Student: Which surface does this nanobody cover on its target, a YbjN domain-containing protein from Maricaulaceae?

Target: MRFIDRSAIAVFVACMMFAPASHAQEGVIERIDAQALRALVTGLGHEITTETVSEAGQPVVAASNGQVNYVVAGTVCEDGQCQGMLSELVFTDTPVTLEVVNQVNQNYAAIKIVAMDDDHVVFSRYDVINGGTTLGALSTSVVTLLEVSSVIVRGNEE

Starting binder: QVQLQESGGGLVQTGGSLRLSCKASGRTSSLKDMAWSRQAPGKQREFVASINWEEEAIYYSGSVKGRFTVSRDNAKETVYLQMNDLKPEDSAVYYCAASRYSPRFPSDANYKYWGRGTQVTVSS

Here is the predicted structure of the unmutated complex.
Amino acid sequence: MRFIDRSAIAVFVACMMFAPASHAQEGVIERIDAQALRALVTGLGHEITTETVSEAGQPVVAASNGQVNYVVAGTVCEDGQCQGMLSELVFTDTPVTLEVVNQVNQNYAAIKIVAMDDDHVVFSRYDVINGGTTLGALSTSVVTLLEVSSVIVRGNEE
Amino acid sequence: QVQLQESGGGLVQTGGSLRLSCKASGRTSSLKDMAWSRQAPGKQREFVASINWEEEAIYYSGSVKGRFTVSRDNAKETVYLQMNDLKPEDSAVYYCAASRYSPRFPSDANYKYWGRGTQVTVSS
Repeated sequence: MRFIDRSAIAVFVACMMFAPASHAQEGVIERIDAQALRALVTGLGHEITTETVSEAGQPVVAASNGQVNYVVAGTVCEDGQCQGMLSELVFTDTPVTLEVVNQVNQNYAAIKIVAMDDDHVVFSRYDVINGGTTLGALSTSVVTLLEVSSVIVRGNEE
Repeated sequence: QVQLQESGGGLVQTGGSLRLSCKASGRTSSLKDMAWSRQAPGKQREFVASINWEEEAIYYSGSVKGRFTVSRDNAKETVYLQMNDLKPEDSAVYYCAASRYSPRFPSDANYKYWGRGTQVTVSS
């Protein structure tokens, strides 16, 4: 890449070779908003199916990877800027026992599974953002949820 | 078994208002969340609004926020959709939906029970 840009900046700020405060900081975010959630989903090559917002202002993006539907949502928000992200999948008509739920939660640290009703199973993953993260890390978190849930579901079908 | 019955649809002029109702009957004590979706001719069904029984989680699609209000009456097992400042693009069959769990975030895929729908037509 061309960093002739360094010379322009160096003129403005005498000899800041480090001052960046390096480029790692340019990718670090401490908040996420609706635009970033959309970018995360589309960056994965997934389709946004619905966008909603709670009365309290939490942005929610529903998406599909072509096989399953999932949601990414901002949490702990002020003016549309959120300190956390919750990723979630729901399977209907999928009865599981609490024993199975407990075993899955024991075996998989990256996700949480909850049995709801007598026939819904919810897989989720939460990311704390306000300590600093990147969109790349959040994208990996979503992929992890989708892949681990797929492994668990396929294992139960066999 | 849960049955959902919508009512209150009709013909209204642009800028007008309607109030839809959805009455739940049957084994309704297990219902946790109710929602409204709509489908215009030739289009896919789209989420409109949702509210859970605790009334702590209320969601709207961006196209209706500020104009529509979802509410409910627990004693009557009924959810309402107050639609103000109606536009021709709001014309659709409006469906009531319900779930026995309280999804953290709404999606049409989350709802197992659906009503037969009520037509709303907004004339120019």

Tutor: Mostly strands, including the target's Thr52 to Ser54 stretch and a hydrophobic patch of Val60, Val71, Ala73 and Leu86. Numbering is sequential along each chain, without an antibody scheme. Nothing here is measured; structures and outcomes alike are predicted.

Student: Binder Phe105, in CDR3, rests on that patch. Does Phe105Glu strengthen binding?

Tutor: No, predicted binding gets far weaker. No reliable pose emerges, probably because a carboxylate is costly to bury among hydrophobic side chains.

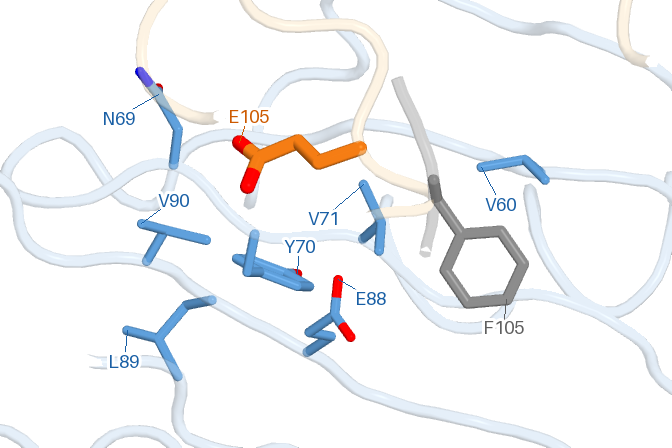
Phe105Glu, with the old side chain gray, the new one orange, and target residues including Val60, Val71 and Glu88 blue. These views use one predicted model apiece and draw its polar contacts as dashes; a bond that most other predictions lack is treated as absent in the text.

Student: Binder Tyr59, in CDR2, lies against target Ser54 and Val60. Does Tyr59Phe compromise recognition?

Tutor: No, predicted recognition is about the same, and the start remains the running best. Phenylalanine keeps those contacts, suggesting the hydroxyl adds little.

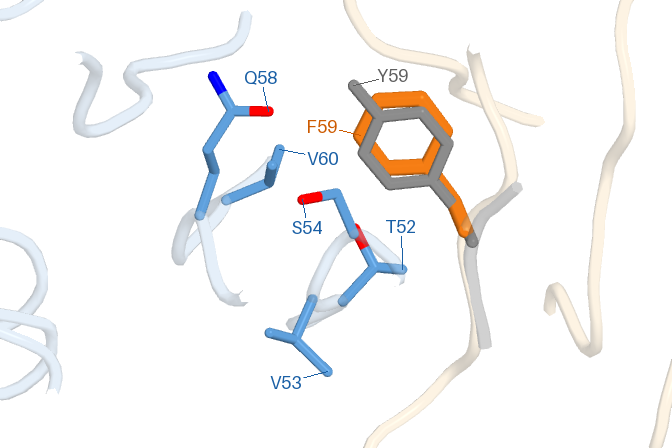
Tyr59Phe beside target Val53, Ser54 and Val60.

Student: Consider Phe105Trp, back on the hydrophobic patch. Does it raise, lower, or preserve binding?

Tutor: It lowers predicted binding sharply. The binder has no convincing placement, so the larger ring may not fit.

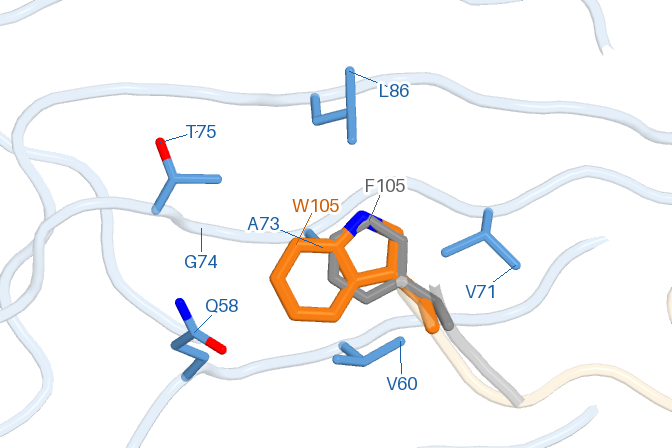
Phe105Trp with target Val60, Val71, Ala73 and Leu86.

Student: Binder Ser102, in CDR3, only grazes target Met116. What does Ser102Phe do to binding?

Tutor: Decline, as predicted. The ring also just skims Met116, apparently adding bulk without useful packing. Serine stays.

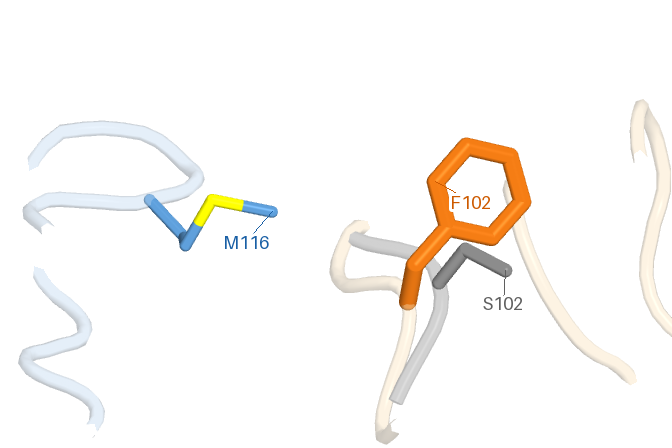
Ser102Phe near target Met116.

Student: Does Phe105Arg, replacing the ring on the hydrophobic patch, strengthen binding?

Tutor: No, computed binding gets much weaker, with no dependable pose. Positive charge seems to suit this patch as poorly as negative charge.

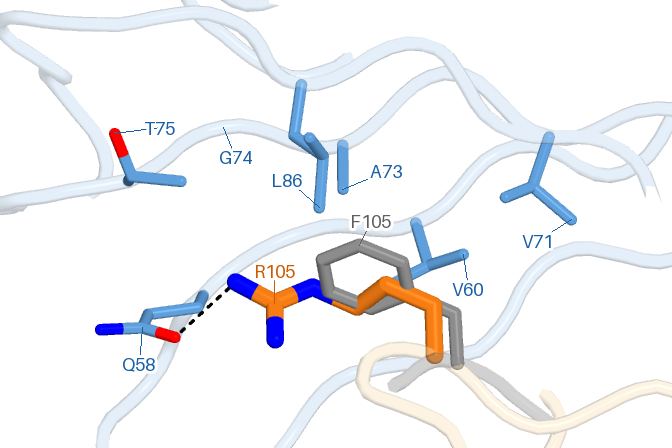
Phe105Arg with target Val60, Val71, Ala73 and Leu86.

Student: Binder Ser107, in CDR3, has no lasting target contact. Does Ser107Leu compromise recognition?

Tutor: No, predicted recognition improves, making this the running best. Leucine reaches target Val71, and binder Phe105 gains contact with target Glu88. The leucine probably extends the hydrophobic surface covered.

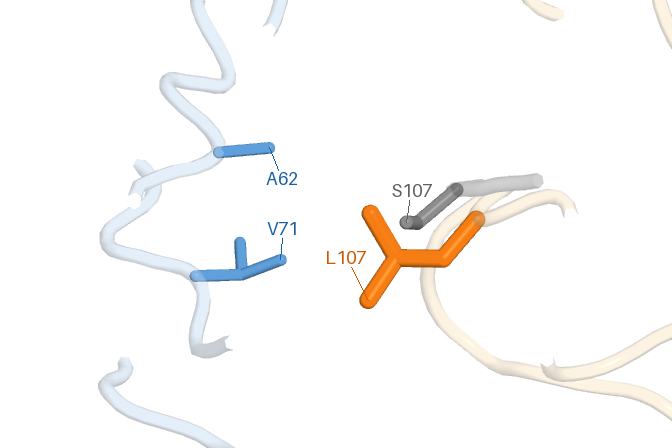
Ser107Leu beside target Ala62 and Val71.

Student: In CDR3, binder Tyr101 touches target Met116, Asp117 and His120, while binder Ala109 brushes target Thr92. Does Tyr101Trp/Ala109Arg raise, lower, or preserve binding?

Tutor: It raises predicted binding, and both replacements carry forward. Tryptophan lies against target Val90, Asp117 and His120, hydrogen-bonding to the histidine, while arginine meets target Asn69. A broad ring with a hydrogen-bond donor plausibly suits this partly polar area, but either replacement could account for the gain.

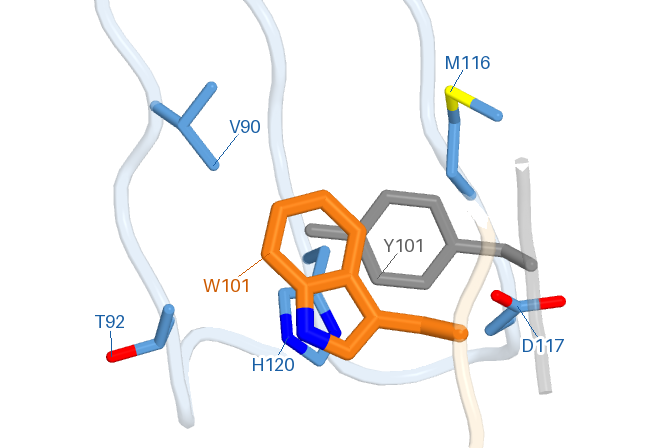
Tyr101Trp with target Val90, Met116, Asp117 and His120.

Student: Tyr59His/Trp101Asp changes that tryptophan and the tyrosine on target Ser54 and Val60. What is the binding consequence?

Tutor: Decline, and the predicted drop is large. No trustworthy pose remains. Aspartate removes the ring and may repel target Asp117, though the histidine's share cannot be separated. Neither is kept.

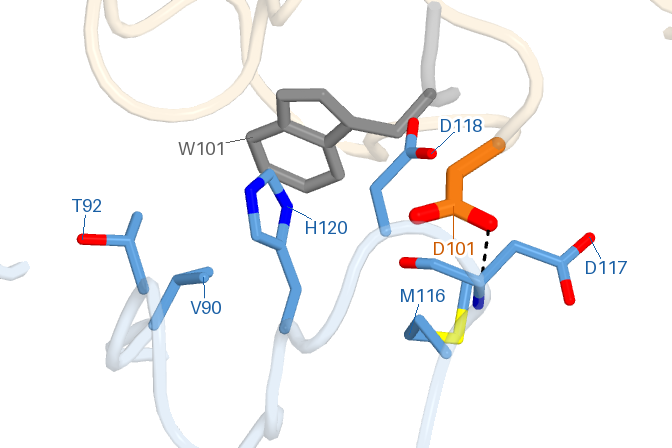
Trp101Asp with target Val90, Asp117 and His120.

Student: Binder Ala57 in CDR2 and Ser99 in CDR3 lack consistent target contacts. Does Ala57Ser/Ser99Thr strengthen binding?

Tutor: Yes, it strengthens modelled binding, and both join the running best. Neither new residue holds a target contact, although binder Tyr59 now also touches target Val53. The effect may be indirect; the contacts do not settle it.

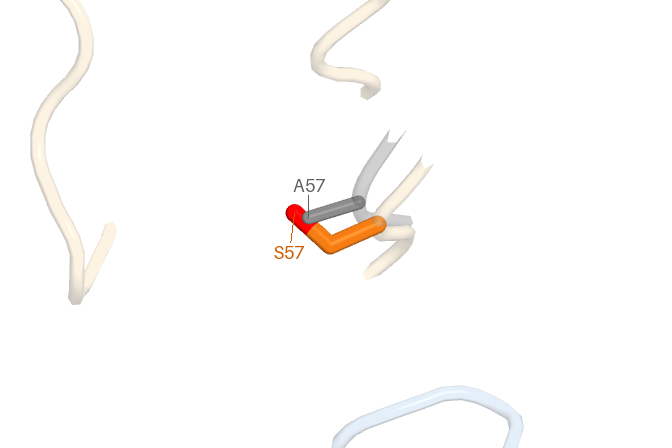
Ala57Ser, with no target residue close enough to draw.

Student: Does Tyr59Ala, at the ring now against target Val53, Ser54 and Val60, compromise recognition?

Tutor: Yes, predicted recognition is severely compromised. Alanine only grazes target Glu55, and the binder shifts. Its Phe47 leaves target Thr52, and its Ile58 loses packing and a backbone hydrogen bond with Glu55. Binder Trp101 gains target Val122, and binder Lys112 forms a salt bridge with target Asp119, without compensating. Since phenylalanine is tolerated, the ring probably braces this side of the interface.

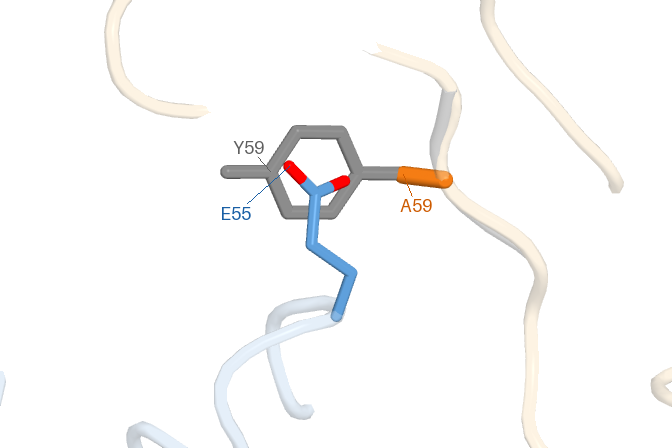
Tyr59Ala near target Glu55, with the old binder laid onto the new pose.

Student: Binder Trp101 contacts target Val90, Asp117 and His120; binder Phe105 covers the hydrophobic patch and target Glu88. Does Trp101Phe/Phe105Val raise, lower, or preserve binding?

Tutor: It greatly lowers expected binding. The new phenylalanine touches target Met116 and His120 without the hydrogen bond, and valine reaches only target Val60 and Val71. Binder Arg104 also loses its salt bridge to target Glu88. Both side chains may be too small, but their effects are entangled.

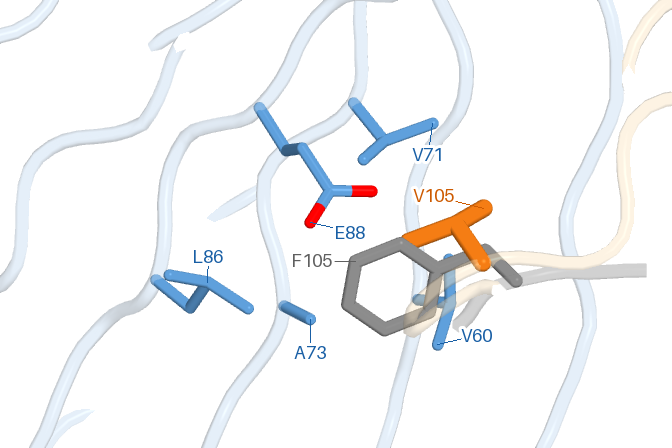
Phe105Val with target Val60, Val71, Ala73, Leu86 and Glu88.

Student: Binder Tyr111, in CDR3, makes no persistent target contact. Describe the binding consequence of Tyr111Phe.

Tutor: Improvement, by prediction, giving a new running best. Phenylalanine makes no regular contact either, while binder Tyr59 loses its packing with target Val53, and binder Arg104 with target Glu88. These contacts do not explain the gain.

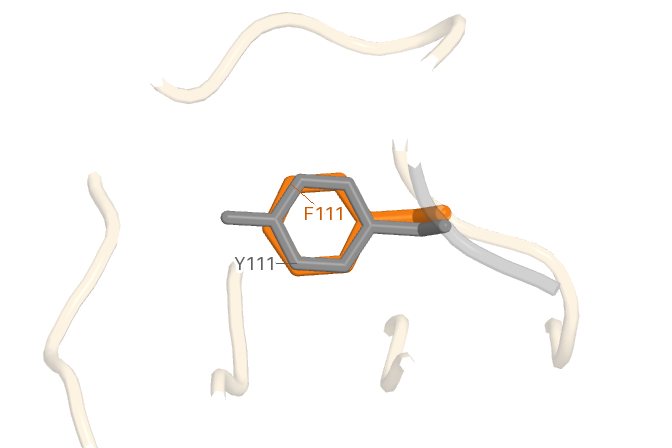
Tyr111Phe, with no target residue near enough to show.

Student: In CDR3, binder Arg104 leans on target Leu86, near the like charge of target Lys112, and binder Pro106 brushes target Thr52. Does Arg104Val/Pro106His strengthen binding?

Tutor: No, predicted binding gets far weaker, and the pose becomes uncertain. Losing arginine's reach or proline's restraint on the loop may outweigh any relief from repulsion.

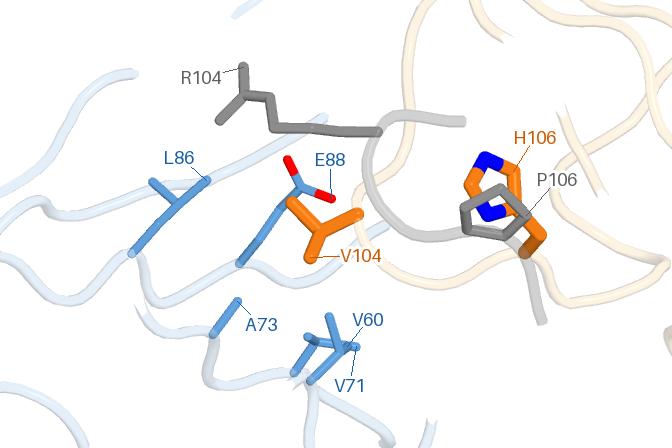
Arg104Val/Pro106His with target Val60, Val71, Leu86 and Glu88.

Student: In the running best, binder Phe105 still covers the patch and target Glu88. Does Phe105Glu compromise recognition in this setting?

Tutor: Yes, modelled recognition suffers greatly, again without a credible pose. The accumulated replacements apparently cannot offset a charge in place of this ring.

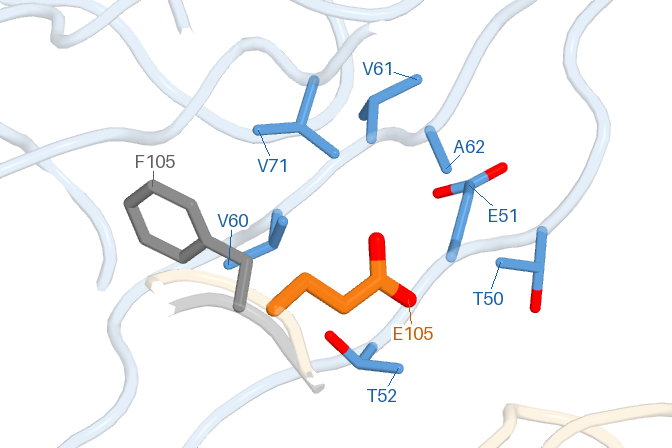
Phe105Glu with target Thr52, Val60, Ala62 and Val71.

Student: Consider Arg104Tyr, replacing the arginine on target Leu86 and near target Lys112. Does it raise, lower, or preserve binding?

Tutor: It lowers predicted binding steeply, so arginine stays. Tyrosine keeps the Leu86 contact and hydrogen-bonds to target Lys112. Binder Trp101 gains target Met116 and Val122, and binder Leu107 regains target Val71, while binder Lys65 loses target Glu55. These mostly attractive-looking changes leave the drop unexplained.

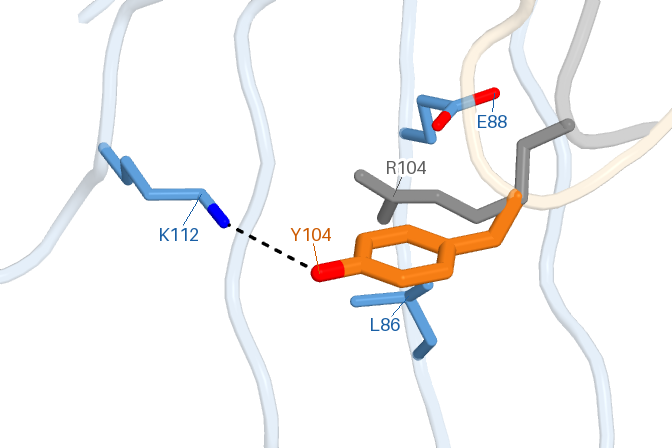
Arg104Tyr with target Leu86, Glu88 and Lys112.

Student: Which design is best overall?

Tutor: The one carrying Ala57Ser/Ser99Thr/Tyr101Trp/Ser107Leu/Ala109Arg/Tyr111Phe. It is predicted to bind far better than the start, with a confidently modelled interface.

Final binder: QVQLQESGGGLVQTGGSLRLSCKASGRTSSLKDMAWSRQAPGKQREFVASINWEEESIYYSGSVKGRFTVSRDNAKETVYLQMNDLKPEDSAVYYCAATRWSPRFPLDRNFKYWGRGTQVTVSS

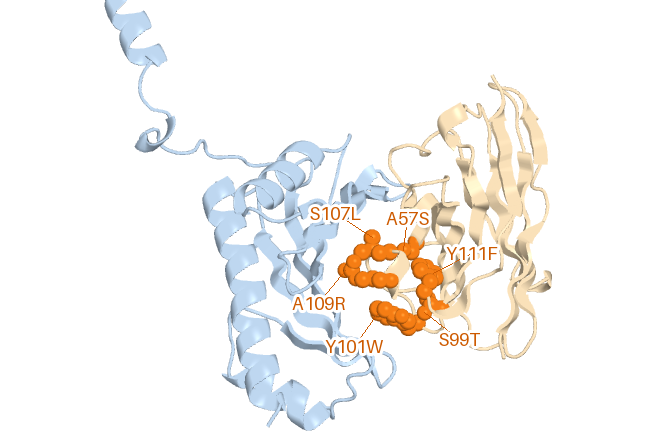
The whole final complex, target pale blue and binder pale orange, with side chains that differ from the start as orange spheres.

Student: What do these steps say this target wants from a binder?

Tutor: The predictions favor well-fitted aromatic rings. Binder position 105 calls for phenylalanine over target Val60, Val71, Ala73 and Leu86. Binder position 59 takes tyrosine or phenylalanine, probably supporting the backbone hydrogen bonds from its neighbours Ile58 and Tyr60 to target Glu55 and Val53. Leucine at binder position 107 adds hydrophobic contact, with target Ala62 in the final design.

They also favor binder Trp101 against target His120 together with binder Arg109 against target Asn69, a gain seen only for the pair, and keeping binder Arg104 on target Leu86 despite the nearby positive charge. Ala57Ser/Ser99Thr and Tyr111Phe help without steadily touching the target.

On the binder, they disfavor charge or a larger ring at 105, alanine at 59, phenylalanine at 102 and tyrosine at 104. Shrinking 101 or 105, or replacing Pro106, also looks risky, though that evidence comes from paired replacements.